Biochemist: The target is a DUF4367 domain-containing protein from Alicyclobacillaceae, possibly just one domain of it: MQMPKEWHEAEVPEGGKLLRKESYEYQTDKGDFDIEVFENMKGEFYAIAVPRDDERLVIYGSNVTTSRALALSVVMEKIERE

The starting design is a minibinder of 71 residues: PSKEERIERAIRDFEASAKELEKAGLLKGGVLDMYNPYLPAFLRALKKGNAKSLEILARFFREFADESKAQ

In silico complex, binder last:
């Protein structure tokens, strides 16, 4: 059996969807945020940040992009703005 | 505007953005087709009657829709 060199080479059963998820903690003077970055099999990313605070009513999302760094930057900029 | 008026406006704005994504074919075939984080967050804020959160979420969803259509 050939060992896959990258997770994108994994075979996904019909009807399934495989995403790689990375977790970050963004610490600011206004509070802490949990950021998750999702990567699909095409190498596209999107990020979602949620306040660590009690209510978790507002979320911060990027758009789909081929740049992990850009997805992260977009959510951090939205946090700074609000 | 009253709290109720602010909430009603936020709902209309959120729905308008969803309709725009649907017309563009992005609501079912895009990143949100199996996972739409804005909708659960909006519904939670609505249950609590939090007009400010609803306004922010509607604005972020509008931004997401506009950017998605430009791609």
């Amino acid at each position: 059996m050939q060992m896959p060199k990258e997770w994108h080479e994994a075979e996904v059963p019909e009807g399934g969807k495989l995403l790689r998820k990375e977790s970050y903690e963004y610490q600011t003077d206004k509070g802490d945020f949990d950021i998750e970055v999702f990567e699909n099999m095409k190498g596209e990313f999107y990020a979602i940040a949620v306040p660590r605070d009690d209510e978790r009513l507002v979320i911060y999302g990027s758009n789909v992009t081929t740049s992990r760094a850009l997805a992260l930057s977009v959510v951090m900029e939205k946090i700074e703005r609000e | 505007p009253s709290k109720e008026e602010r909430i009603e406006r936020a709902i209309r704005d959120f729905e308008a953005s969803a309709k725009e994504l649907e017309k563009a074919g992005l609501l079912k075939g895009g990143v949100l087709d199996m996972y739409n984080p804005y909708l659960p967050a909006f519904l939670r804020a609505l249950k609590k009657g939090n007009a400010k959160s609803l306004e922010i979420l509607a604005r972020f969803f509008r931004e997401f829709a506009d950017e998605s259509k430009a791609q």

Where does it sit?

Structural biologist: All structures and changes in binding here are predictions, not measurements. The binder's second and third helices lie across target strands bearing Y46, I48 and the stretch from L57 to V64, a largely hydrophobic surface. Alongside, a target helix presents the charged K78, R81 and E82.

Biochemist: With the starting design as the current lead, what does Y38F do in the first round?

Structural biologist: It is predicted to weaken binding. Binder Y38, in helix 2, rests against target I59. Phenylalanine keeps the ring and drops the hydroxyl, but the variant cannot be placed reliably on the target, so the cause is unclear.

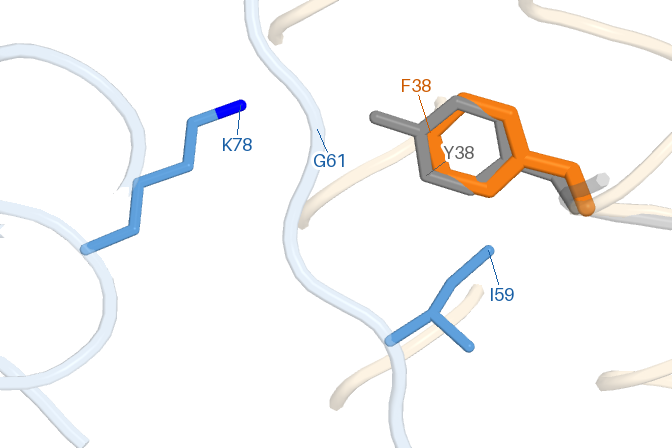
Y38F overlaid on the lead's pose near target I59 and G61, with the old side chain gray, the new one orange and target residues blue. In every panel, a dashed line is a polar contact in that particular model; the text follows the consensus of the predictions, so the two can differ.

Biochemist: What about F64K, in helix 3?

Structural biologist: Predicted binding is reduced. Binder F64 lies against target N63 and hydrogen-bonds to it through its own backbone. Lysine's position is uncertain, but a flexible, charged chain may be a poor substitute for a broad ring.

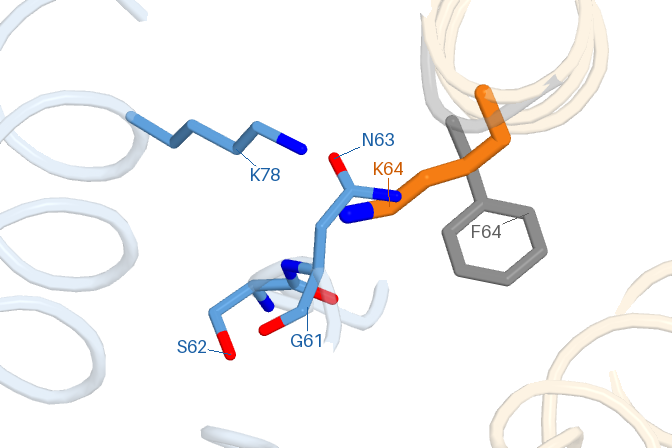
F64K overlaid on the lead's pose, near target S62 and N63.

Biochemist: And R59K?

Structural biologist: This mutation is predicted to weaken binding. Binder R59, in helix 3, forms a salt bridge with target E82. Lysine keeps the charge, so arginine's reach or forked tip may matter, though the variant has no dependable model.

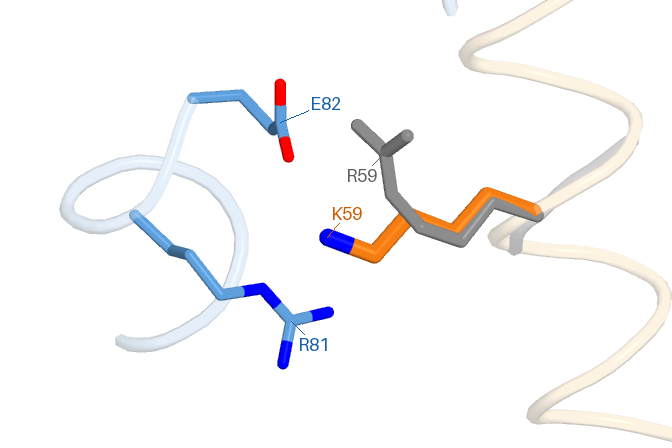
R59K superimposed on the lead, beside target R81 and E82.

Biochemist: How does V31M fare?

Structural biologist: Predicted binding is about unchanged, and the current lead stays. Binder V31, in helix 2, touches target Y46 and V64. Methionine is also hydrophobic, but whether it keeps those contacts is unresolved.

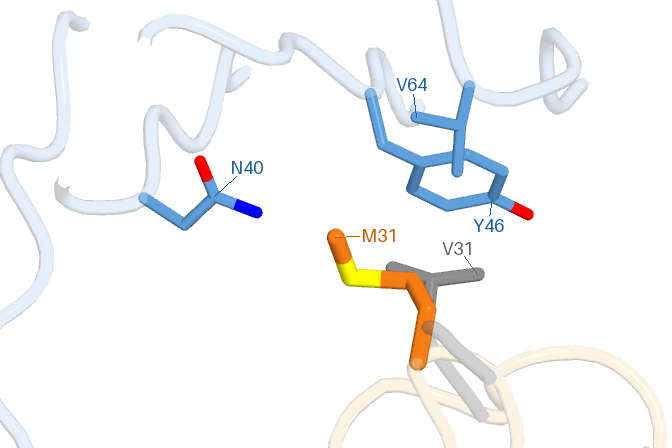
V31M with target N40, Y46 and V64.

Biochemist: What happens with S17A, Y38F and A41Y together?

Structural biologist: They reduce predicted binding. Binder S17, in helix 1, has no lasting target contact, while Y38 and A41 both meet target I59. Tyrosine could crowd the alanine's space, but the arrangement is uncertain, and Y38F is already unfavorable alone.

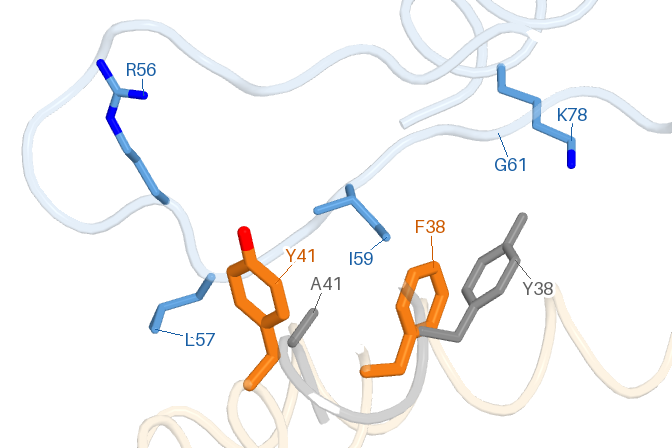
A41Y and Y38F overlaid on the lead, near target L57, I59 and G61.

Biochemist: And R59M, E63D and E67K, all in helix 3?

Structural biologist: The set is predicted to weaken binding. Binder R59 and E63 pair with target E82 and R81, and binder E67 touches target N63. The mutations remove a charge, shorten an acid and reverse a charge. Without a trustworthy structure, I cannot divide the blame.

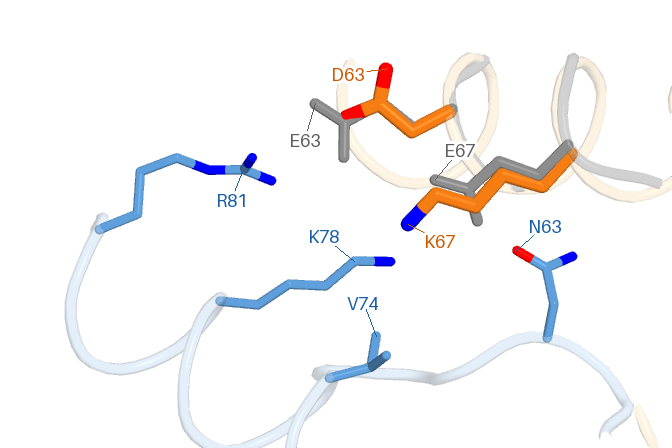
E63D and E67K laid over the lead, with target N63, K78 and R81.

Biochemist: What does E63M do alone?

Structural biologist: Predicted binding drops. The new contacts are unknown, but neutral methionine cannot replace the salt bridge to target R81, which suggests that the charge is useful.

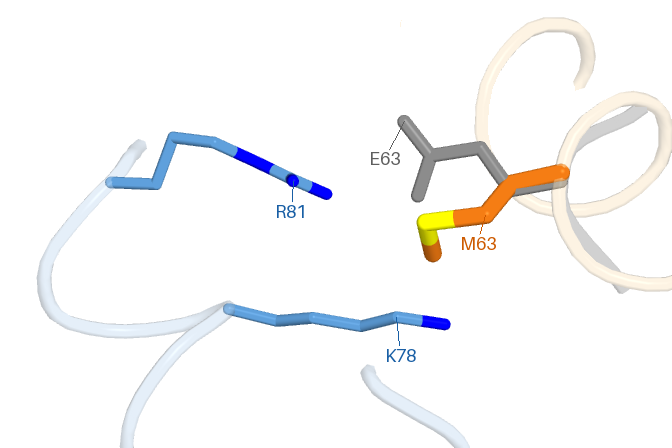
E63M superimposed on the lead, near target K78 and R81.

Biochemist: How about R59H?

Structural biologist: It is predicted to weaken binding. No reliable placement emerges, but histidine is short and mostly neutral. As with lysine, it may fail to reproduce arginine's pairing with target E82.

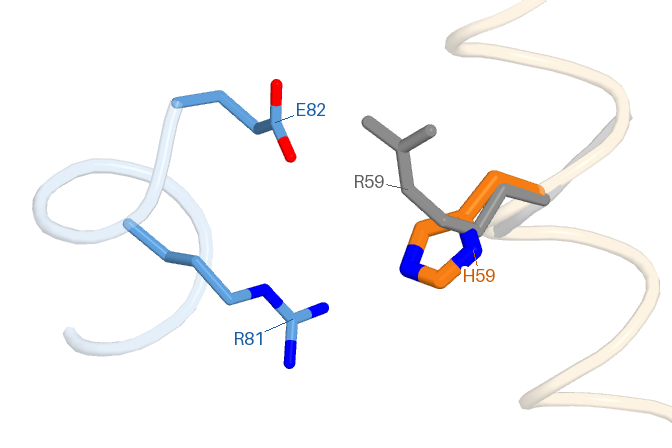
R59H overlaid on the lead, beside target R81 and E82.

Biochemist: And E67D?

Structural biologist: Predicted binding is reduced. Aspartate keeps the charge but is one carbon shorter, so it might not reach target N63 as glutamate does. The model is too uncertain to confirm that.

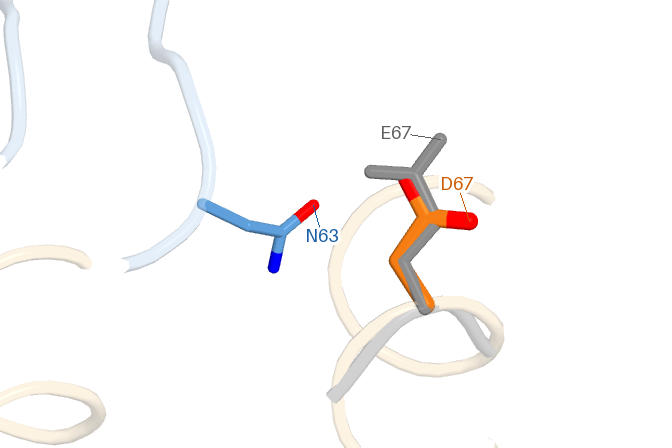
E67D laid over the lead, next to target N63.

Biochemist: What comes of Y38F, I56V and L57R?

Structural biologist: Together they are predicted to weaken binding. In helix 3, binder I56 and L57 cover target V58, with I56 also touching target E82. Trimming one and charging the other could spoil that packing, although the geometry is unsettled and Y38F may contribute.

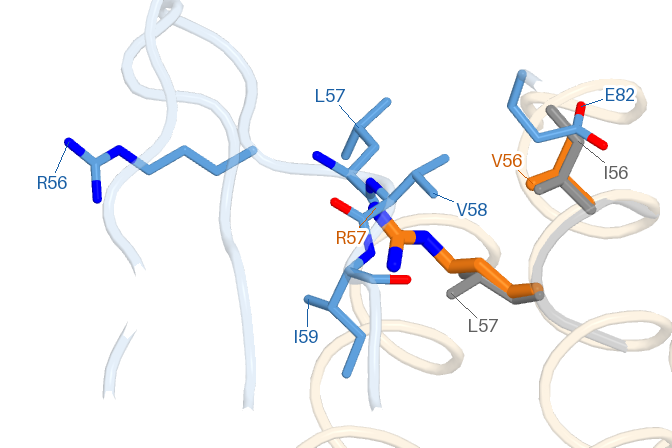
Binder I56V and L57R overlaid on the lead, near target V58, I59 and E82.

Biochemist: And V31Q, N50I and R59H?

Structural biologist: Predicted binding falls. Binder V31 turns polar beside target Y46 and V64, and binder N50, a loop residue against target L57, turns hydrophobic. Their new contacts are undetermined, and R59H alone could account for the loss.

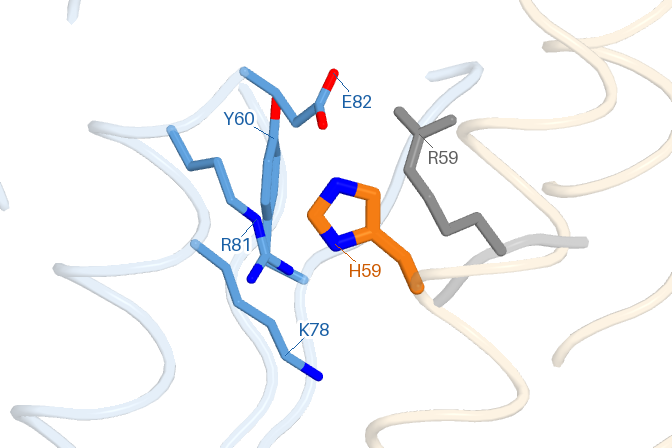
R59H superimposed on the lead, with target Y60, R81 and E82.

Biochemist: What about Y35F, I56K and E67I?

Structural biologist: This round reduces predicted binding. Binder Y35, in helix 2, loses its hydroxyl near target Y46 and I48, position 56 gains a charge near target V58, and position 67 loses one near target N63. The variant has no clear placement, and no single mutation can be blamed.

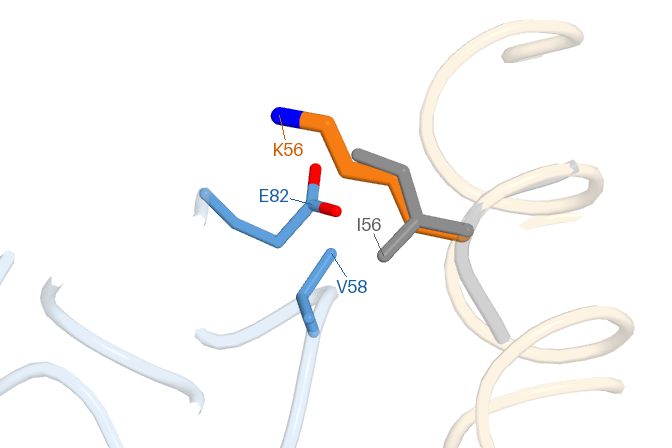
I56K overlaid on the lead, near target V58 and E82.

Biochemist: How do Y38F, P40S and F60N fare?

Structural biologist: They are predicted to strengthen binding greatly, and all three enter the current lead. Binder F60, in helix 3, lies against target V58, Y60, K78 and E82. The smaller N60 still touches Y60 and hydrogen-bonds to the backbone of target I59, plausibly satisfying an exposed polar group on that strand.

Binder F38 keeps target I59 and adds G61. Position 40 has no steady contact either way, though removing proline may relax helix 2. Elsewhere, binder D33 gains a salt bridge to target K17 and a hydrogen bond and packing with target Y46. Binder V31 and Y35 let go of Y46, and V31 also leaves target V64. No mutation earns the credit alone, but Y38F, unfavorable by itself, is evidently acceptable in this company.

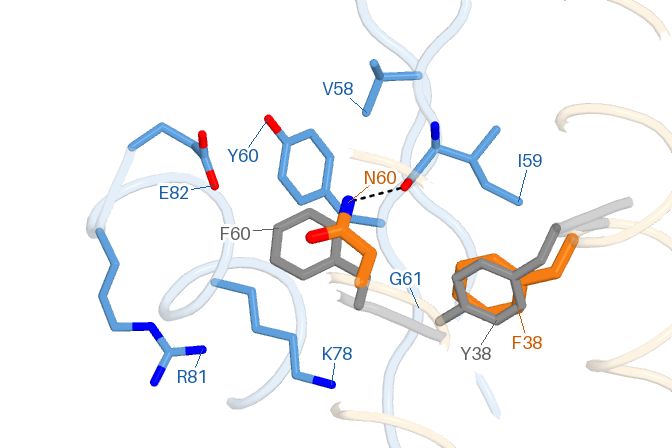
F60N and Y38F with target V58, I59, Y60 and G61.

Biochemist: From that lead, what does N60D do?

Structural biologist: Predicted binding is greatly reduced. Aspartate is about asparagine's size, but it is charged and its side chain cannot donate a hydrogen bond. The variant cannot be positioned with confidence, but I infer that the backbone of target I59 needs a donor, and nearby target E82 may repel an acid.

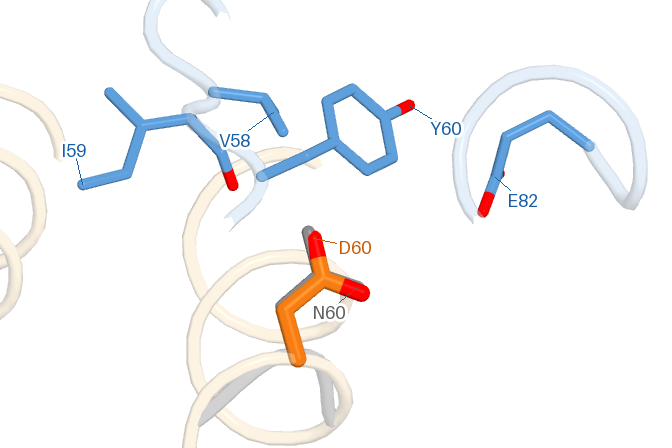
N60D overlaid on the lead, near target I59, Y60 and E82.

Biochemist: And P37L?

Structural biologist: Predicted binding is improved, and the mutation joins the current lead. Binder P37, in helix 2, touches target I48, while leucine reaches both I48 and target F38. Binder V31 also regains target V64, and binder E63 meets target K78. Leucine probably covers the hydrophobic patch better, and replacing proline may steady the helix.

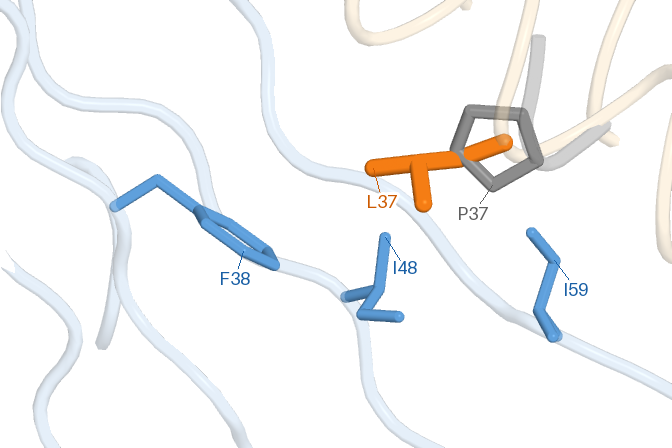
P37L with target F38, I48 and I59.

Biochemist: What does V31A do?

Structural biologist: It leaves predicted binding essentially unchanged, so valine stays. Alanine only grazes target V64, where valine makes fuller contact, suggesting that this contact contributes little.

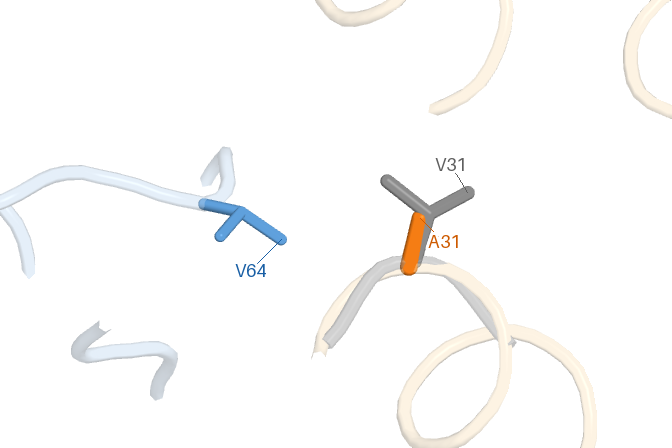
V31A beside target V64.

Biochemist: How about L32K, A41M and A65V?

Structural biologist: Predicted binding is much the same, and none is kept. Binder positions 32 and 65 make no persistent target contact before or after. M41 extends alanine's contact with target I59 to V50, L57 and V58, and binder S53 gains a hydrogen bond to the backbone of target L57. However, binder F38 loses target G61, and binder N50 loses target E55 and L57. The gains and losses may cancel.

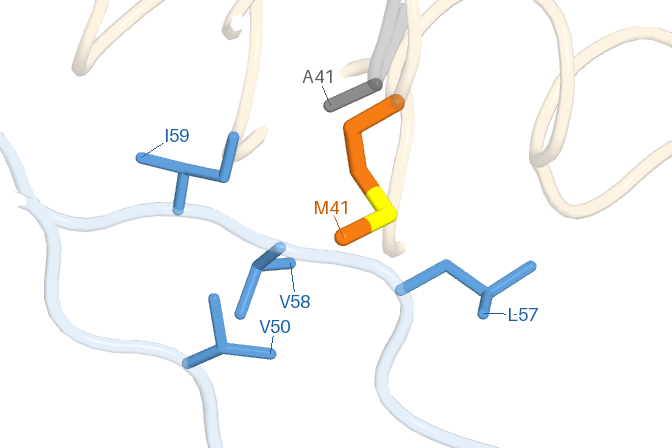
A41M among target V50, L57, V58 and I59.

Biochemist: And the binder mutation F38L?

Structural biologist: It is predicted to weaken binding. Leucine keeps target I59 but misses G61. Binder L37, N50 and E63 also lose contacts with target I48, E55 and K78, respectively. A flat ring may suit the open surface over glycine and help seat the rest of the binder.

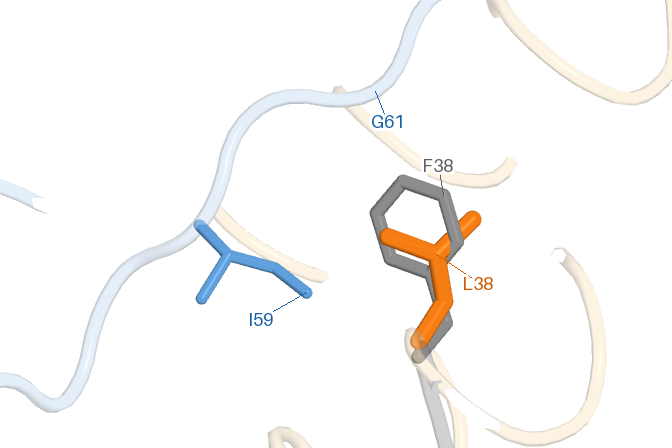
Binder F38L with target I59 and G61.

Biochemist: What happens with G30P?

Structural biologist: Predicted binding is about unchanged, so glycine remains. Binder G30, in helix 2, hydrogen-bonds through its backbone to target E44. Proline lacks the amide hydrogen and instead leans on target Y46 and V64. Meanwhile, binder V31 and F64 lose target V64, and binder Q71 loses its hydrogen bond to target N63. It looks like an even trade.

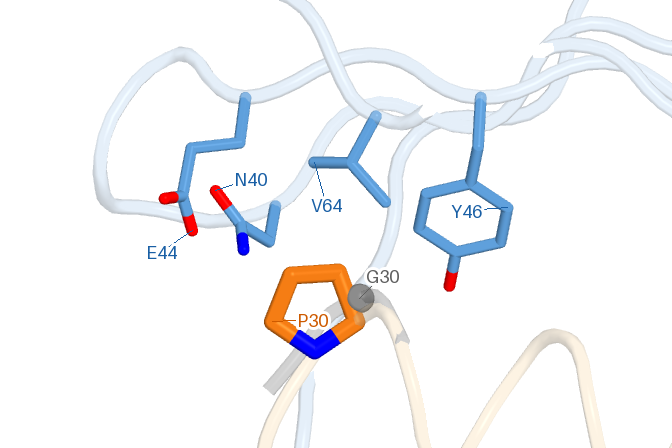
G30P with target E44, Y46 and V64.

Biochemist: Which design is best overall?

Structural biologist: The one carrying P37L, Y38F, P40S and F60N. Its predicted binding is greatly improved over the start, and its interface is modelled with confidence: PSKEERIERAIRDFEASAKELEKAGLLKGGVLDMYNLFLSAFLRALKKGNAKSLEILARNFREFADESKAQ

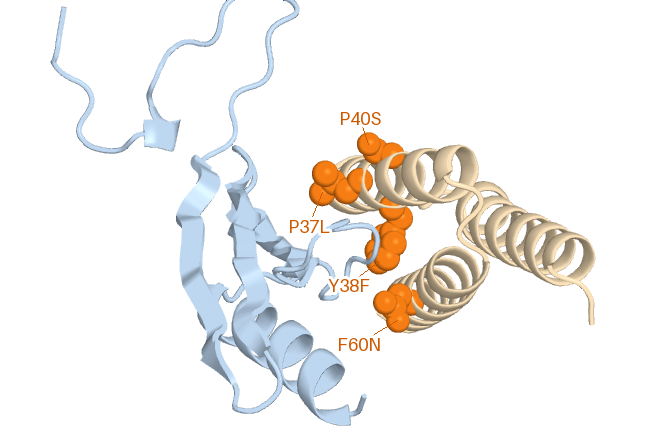
The final complex, with the target pale blue, the binder pale orange and the side chains of P37L, Y38F, P40S and F60N as orange spheres.

Biochemist: So what does this target want from a binder?

Structural biologist: The predictions favor hydrophobic cover for its strands. That means leucine at binder position 37 against target F38 and I48, phenylalanine at 38 over target I59 and G61, and nonpolar side chains at 56 and 57 against target V58. That phenylalanine is favored only in designs that also carry S40 and N60. At position 60, they favor a neutral amide that can hydrogen-bond to the backbone of target I59.

Around this core they favor complementary charges, with binder D33, R59, E63 and E67 facing target K17, E82, R81 and K78, respectively, plus binder F64 against target N63. Binder positions 30 and 31 appear more tolerant. The predictions argue against an acid at 60, proline at 37 and leucine at 38 and, judging from the starting design, against lysine at 64 or shortening or neutralizing the charged side chains that helix 3 presents to the target.